Fitting a minibinder to the PH domain of PHLPP1

How does a helix grip a surface that mixes greasy side chains with exposed backbone? Burying the former is rewarding, while burying the latter costs hydrogen bonds to water. That was the problem posed by the PH domain of human PH domain leucine-rich repeat-containing protein phosphatase 1.

The target sequence was: RIQLSGMYNVRKGKMQLPVNRWTRRQVILCGTCLIVSSVKDSLTGKMHVLPLIGGKVEEVKKHQHCLAFSSSGPQSQTYYICFDTFTEYLRWLRQVSKVAS

The starting 82-residue minibinder was: QSLESLPPRTQRALRAAYRHQRRRELREARRAGGGRANARRRIRRLRLAFRNLVRLAAQMERSGAPPSAEVLRDLLPFRMAQ

The two are predicted to dock like this:
Amino acid sequence: RIQLSGMYNVRKGKMQLPVNRWTRRQVILCGTCLIVSSVKDSLTGKMHVLPLIGGKVEEVKKHQHCLAFSSSGPQSQTYYICFDTFTEYLRWLRQVSKVAS
Amino acid sequence: QSLESLPPRTQRALRAAYRHQRRRELREARRAGGGRANARRRIRRLRLAFRNLVRLAAQMERSGAPPSAEVLRDLLPFRMAQ
């Protein structure tokens, strides 16, 4: 079941290229997975899955309304997502914390 | 990524989601009155969304989080609505 979705500014962590930028992407919380589109085109674009079980969600104080989502393990992936409002930020933080616990 | 490379349970769930969404898209095309061209457009969009859903399902399988039939049925129309 889809619990939350929206278009938000996303940055991927641990990229070695200097072009790591915030890009607007669709973000979906579905089941125990965070799903992030690759680019704006949701019909033809790829989606990436970040399993939340065993991972972590951290508040990022450097950026307004920002959460860092990390998968578990030594090859973990991290996505930084900045929400548009404080209300959305809290809603996401609460929902993801329930799923990841 | 091909549908046939996924576990049989996942293949069955994906096919069911596709059949269900196809019926809905054809029903909506009739309701909208745009004729055969509208129906063809809707089915073309569905096929693109389904191809991407197959890829997503494979990622979920590889991540140790195999998708349920309910999740796949929810994701397909959600992708279409974008």
């Amino acid at each position: 079941r889809i619990q939350l979705s929206g278009m938000y500014n996303v940055r991927k962590g641990k990229m070695q290229l200097p072009v790591n930028r915030w890009t607007r992407r669709q973000v979906i919380l579905c089941g125990t997975c965070l799903i992030v589109s690759s680019v704006k085109d949701s019909l033809t674009g790829k989606m990436h899955v970040l399993p939340l079980i065993g991972g972590k969600v951290e508040e990022v104080k450097k950026h307004q309304h920002c959460l860092a989502f990390s998968s578990s393990g030594p090859q973990s992936q991290t996505y930084y997502i900045c929400f548009d409002t404080f209300t959305e930020y809290l809603r996401w933080l609460r929902q993801v914390s329930k799923v990841a616990s | 990524q091909s549908l046939e490379s996924l576990p049989p349970r996942t293949q069955r769930a994906l096919r069911a989601a596709y059949r269900h969404q196809r019926r809905r898209e054809l029903r909506e095309a009739r309701r909208a009155g745009g004729g055969r061209a509208n129906a063809r457009r809707r089915i073309r969009r569905l096929r693109l969304a389904f191809r991407n859903l197959v890829r997503l399902a494979a990622q979920m399988e590889r991540s140790g989080a195999p998708p349920s039939a309910e999740v796949l049925r929810d994701l397909l129309p959600f992708r279409m609505a974008q």

Every structure and effect here came from a computed prediction of the interface, not from measurement. The binder laid its second and third helices across the target's strands and neighbouring loops. Each mutant was made from, and compared with, the best binder so far, the incumbent.

The first edit, R79T, replaced a third-helix arginine that lay against target S42 and M47 and hydrogen-bonded to the backbone of S42 and G45. It likely favored complex formation by a wide margin, and this mutant became the incumbent. Threonine only grazed target T44 and G45, while binder L75 reached target I28. Losing arginine may have let the helix settle better.

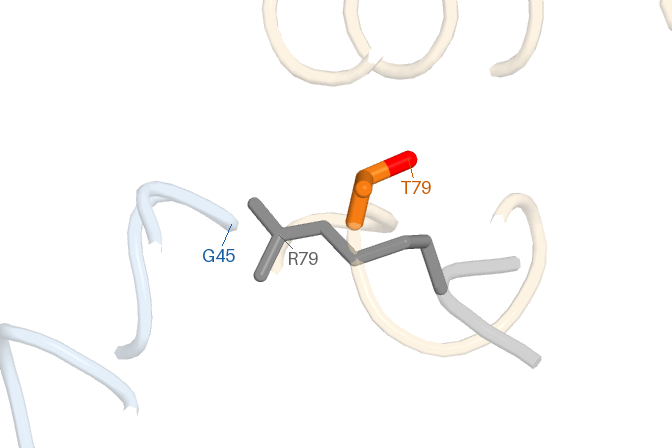
R79T is shown near target G45, with the old side chain gray, the new one orange and the target blue. Here and below, any dashes link polar atoms that lie close in one sampled model; the text goes by what most predictions agree on, which may be fewer bonds.

L56E put glutamate in the second helix, where leucine had rested on target I35 and M47. The modelled complex seemed far more loosely bound. No reliable pose emerged, plausibly because burying a charge in that nonpolar patch was too costly.

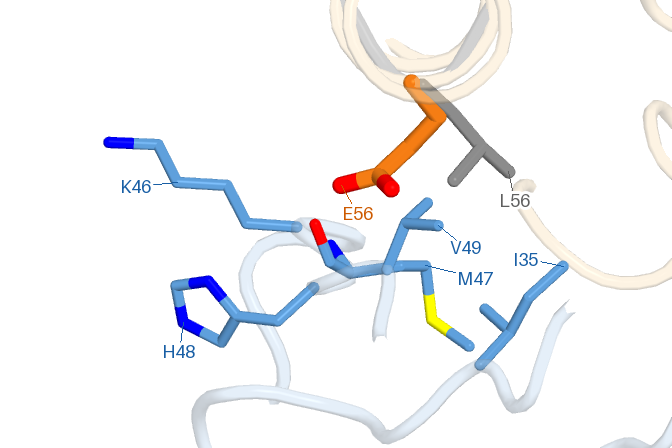
L56E is laid onto the earlier pose, beside target I35, K46, M47, H48 and V49.

N52Y changed a second-helix asparagine that hydrogen-bonded to the backbone of target T44 and touched G45 and K46. The mutant was predicted to bind much less tightly than the incumbent. Its placement was uncertain, but a bulky ring probably could not stand in for a small amide against this loop.

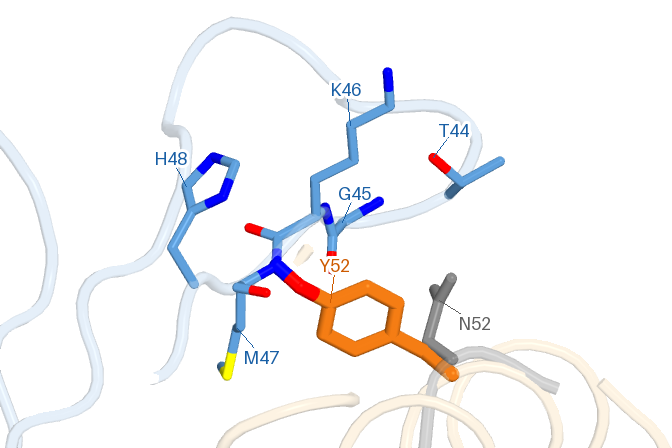
N52Y is shown with target T44, G45, K46, M47 and H48.

E4D shortened a binder loop residue with no lasting target contact. Versus the incumbent, this was predicted to be about an equally good binder, and it was not kept. Aspartate also stayed clear of the target, which presumably explained the indifference.

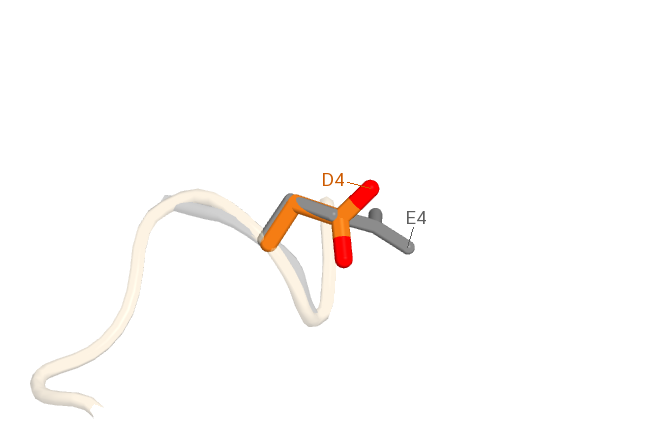
E4D is shown with no target residue close enough to draw.

N52R, Q59M and S63L came together on the second helix. N52 had bonded to the target's T44 backbone, Q59 to its M47 and V49 backbone, and S63 had touched its P51. The combination likely disfavored complex formation strongly. Arginine kept the T44 bond and leucine added contact with target V49, but methionine could not make glutamine's hydrogen bonds. That loss was a plausible cause, though not an isolated one.

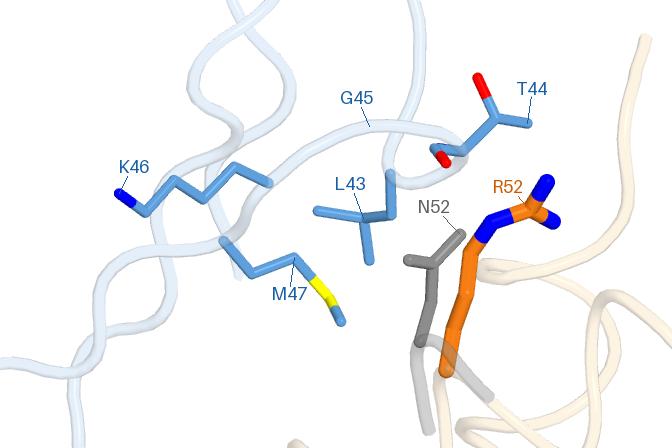
N52R is shown with target L43, T44, G45, K46 and M47.

The next mutant joined the remote E4D to N52Q, at the asparagine bonded to target T44, and A81S, at a third-helix alanine touching T44. The computed complex seemed much more loosely bound. Glutamine touched target G45 without the backbone bond, and serine made no lasting contact. A weakened hold on the loop may have been responsible, through either edit.

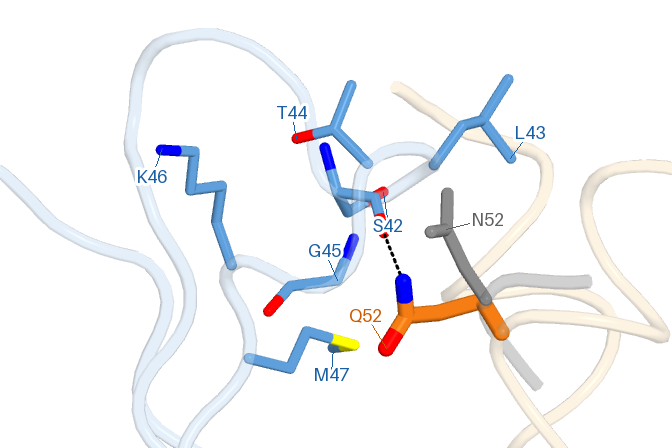
N52Q is shown along target residues S42 through M47.

M60I altered a second-helix methionine that only brushed target C30, I35 and V49. The mutant was predicted to bind less tightly than the incumbent. Isoleucine still brushed I35 and V49 but missed C30, suggesting that a shorter, branched side chain fitted less well.

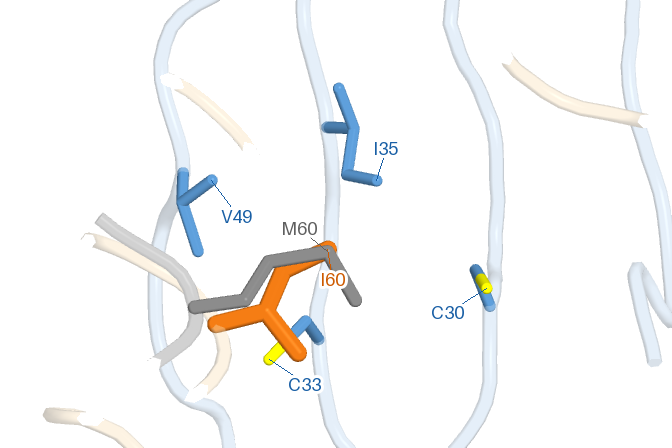
M60I is shown with target C30, C33, I35 and V49.

M60V put valine in place of that same lightly touching methionine. Versus the incumbent, it was predicted to be by far the weaker binder. It had no dependable pose. Both replacements branched near the backbone, which helices tolerate poorly, and the shorter fared worse, so reach may also have mattered.

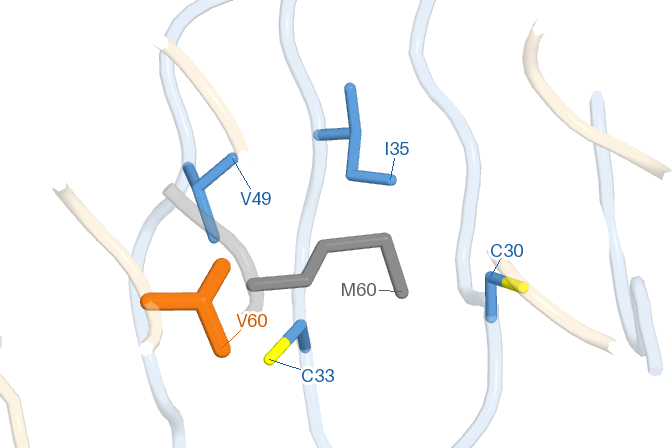
M60V is shown with target C30, C33, I35 and V49.

V71D placed aspartate on the third helix, where valine had leaned on target C30. It likely favored complex formation and joined R79T in the incumbent. Aspartate kept that contact and hydrogen-bonded to the backbone of target R1, apparently finding a polar partner at the edge of the greasy patch.

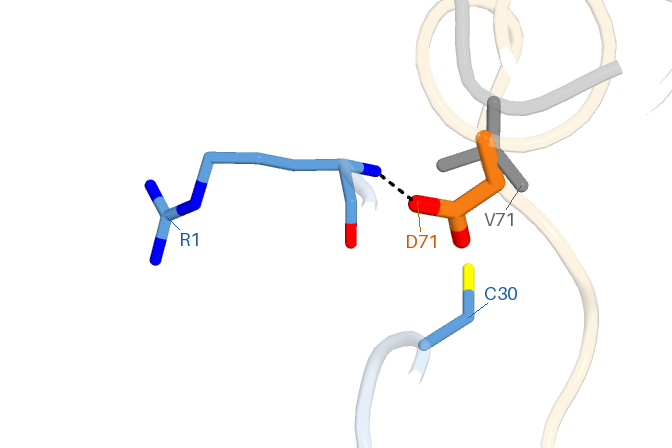
V71D is shown with target R1 and C30.

S63L was then tried alone, at the serine touching target P51. The modelled complex seemed about as tightly bound, and the incumbent stayed. Leucine covered target V49 as well as P51, but the added contact brought no evident benefit.

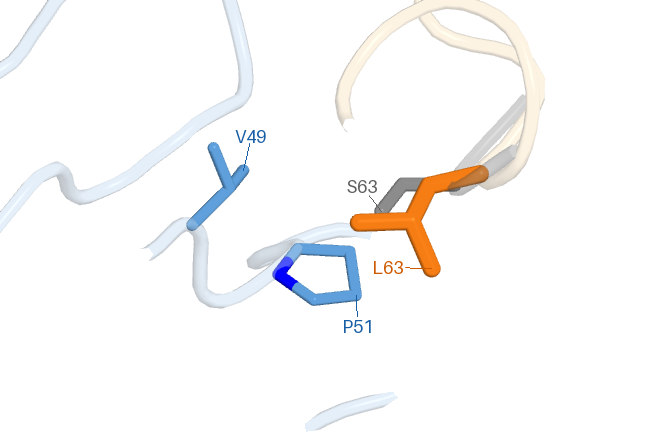
S63L is shown with target V49 and P51.

N52S, R55Q and Q59I replaced the amides bonded to the backbone of target T44, M47 and V49, along with a second-helix arginine grazing target K46. This mutant was expected to bind far less tightly than the incumbent. Serine merely skimmed target L43 and T44, glutamine had no stable contact, and isoleucine touched V49 without hydrogen bonding. Lost backbone bonds were the likely cost, although no single edit could be blamed.

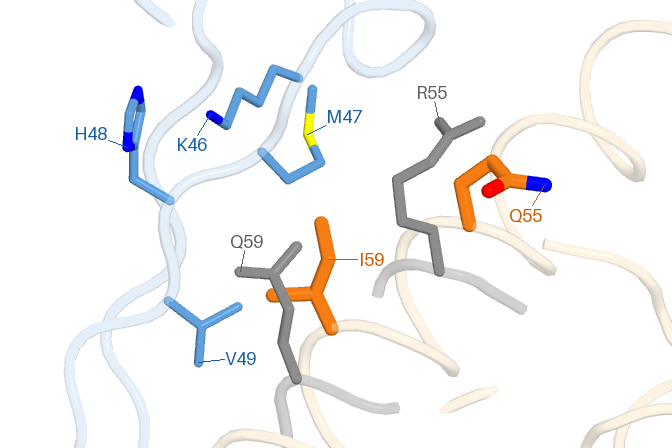
Q59I and R55Q are shown with target K46, M47, H48 and V49.

A13M, S63L and T79M changed a first-helix alanine with no lasting target contact, the serine on target P51, and the threonine now grazing target G45 and M47. Versus the incumbent, this was predicted to be the stronger binder, and all three edits were carried forward. M13 stayed off the target, L63 covered target V49 and P51, and the backbone of M79 bonded to target S42. Binder L48 and N52 also gained contact with target L43, and N52 with the S42 backbone. Since S63L alone had been neutral, better seating on that loop seemed a reasonable explanation, but the credit belonged to the group.

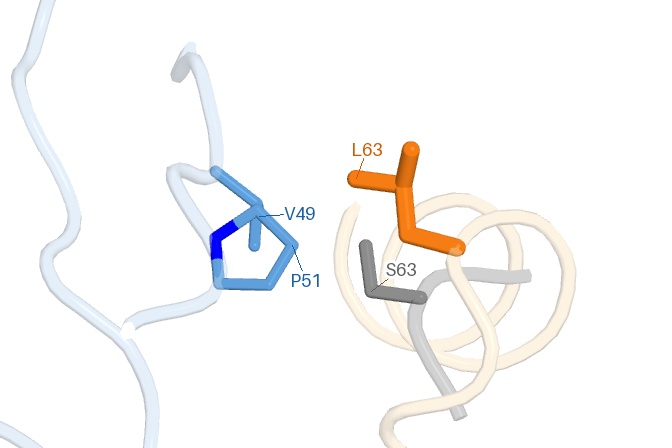
S63L is shown with target V49 and P51.

D71W replaced the aspartate that bonded to target R1 and touched C30. It likely disfavored complex formation to a large degree. Tryptophan bonded to the backbone of target C30 and reached I35, but gave up the R1 bond, while binder N52 lost contact with target L43 and T44. The large ring may have shifted the binder.

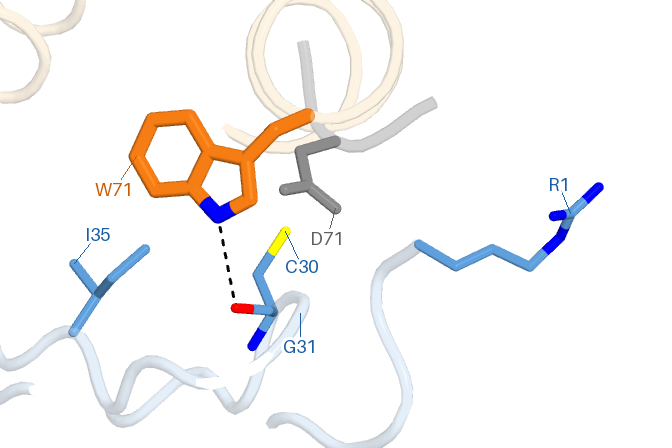
D71W is shown with target R1, C30, G31 and I35.

L56I, D71V and P77A altered the leucine spanning target I35, M47 and V49, the aspartate bonded to target R1, and a third-helix proline without lasting contact. The predicted complex seemed more loosely bound. Isoleucine retained only M47, valine lost the R1 bond, and alanine stayed off the target. Either loss could have contributed, and the second agreed with the earlier preference for aspartate.

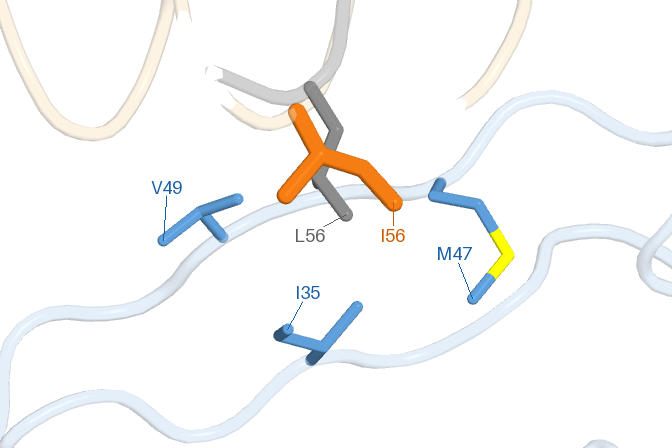
L56I is shown with target I35, M47 and V49.

M79W enlarged the residue whose backbone bonded to target S42. The mutant was computed to bind less tightly than the incumbent. Tryptophan lay against target M47, but the S42 bond disappeared, and binder L48 and N52 let go of target L43. Like arginine before it, tryptophan may have been too large beside this loop.

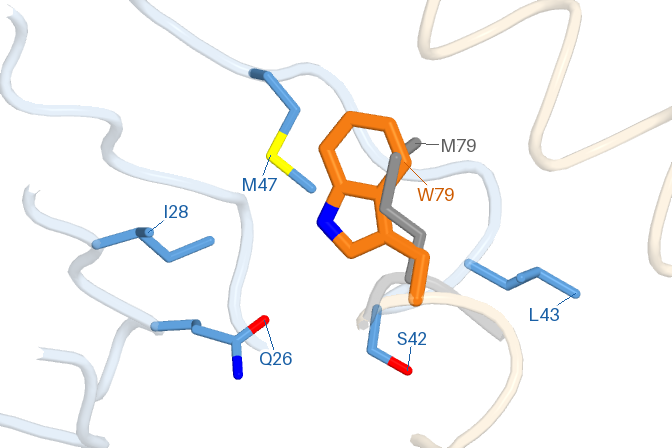
M79W is shown with target Q26, I28, S42, L43 and M47.

L75W changed a third-helix leucine nestled among target I2, C30 and I35. Versus the incumbent, it was predicted to be much the weaker binder. Tryptophan traded I2 for I28, while binder N52 lost packing against the target loop and L56 lost target M47. Extra bulk under one helix probably disturbed its neighbour.

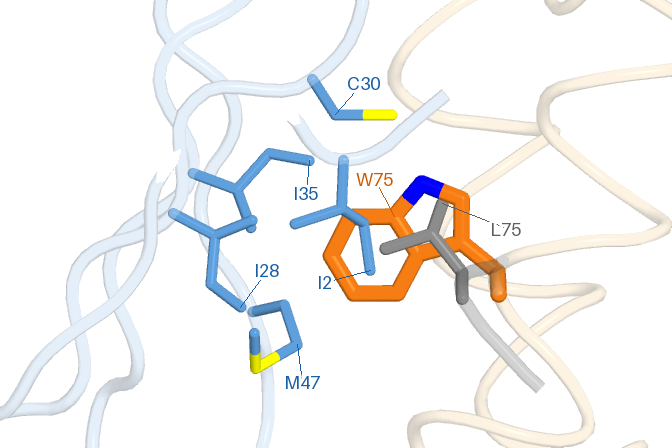
L75W is shown with target I2, I28, C30, I35 and M47.

The best design overall carried A13M, S63L, V71D and R79M, the last by way of threonine. It had a confidently modelled interface and was predicted to bind far better than the start.

Its sequence was: QSLESLPPRTQRMLRAAYRHQRRRELREARRAGGGRANARRRIRRLRLAFRNLVRLAAQMERLGAPPSAEDLRDLLPFMMAQ

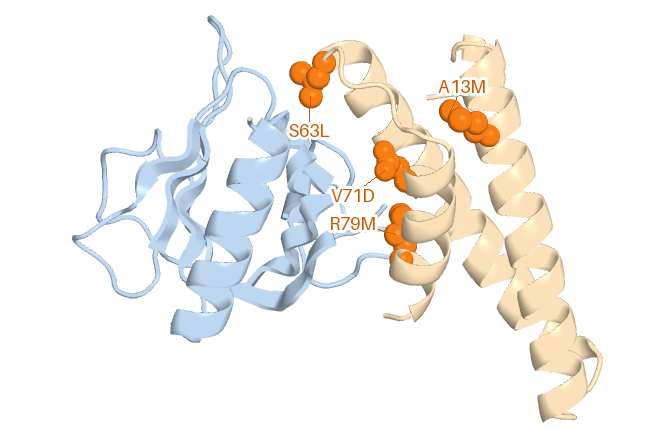
The final complex is shown with the target pale blue, the binder pale orange and the side chains changed from the start as orange spheres.

What, then, did this target want? The predictions favored a nonpolar centre of binder L56, M60 and L75 over target I2, C30, I35, M47 and V49. Binder F78, never varied, extended that cover to target I28. Around the centre they favored polar side chains that could bond to target backbone: asparagine at binder position 52 for the loop, glutamine at 59 for the strand, and aspartate at 71 for the start of the chain. Position 79 did well with threonine or, alongside other edits, methionine, and 63 accepted serine or leucine. The predictions argued against a negative charge at 56, isoleucine or valine at 60, replacing the backbone-binding amides, and tryptophan at 71, 75 or 79, where new local contacts came with losses elsewhere.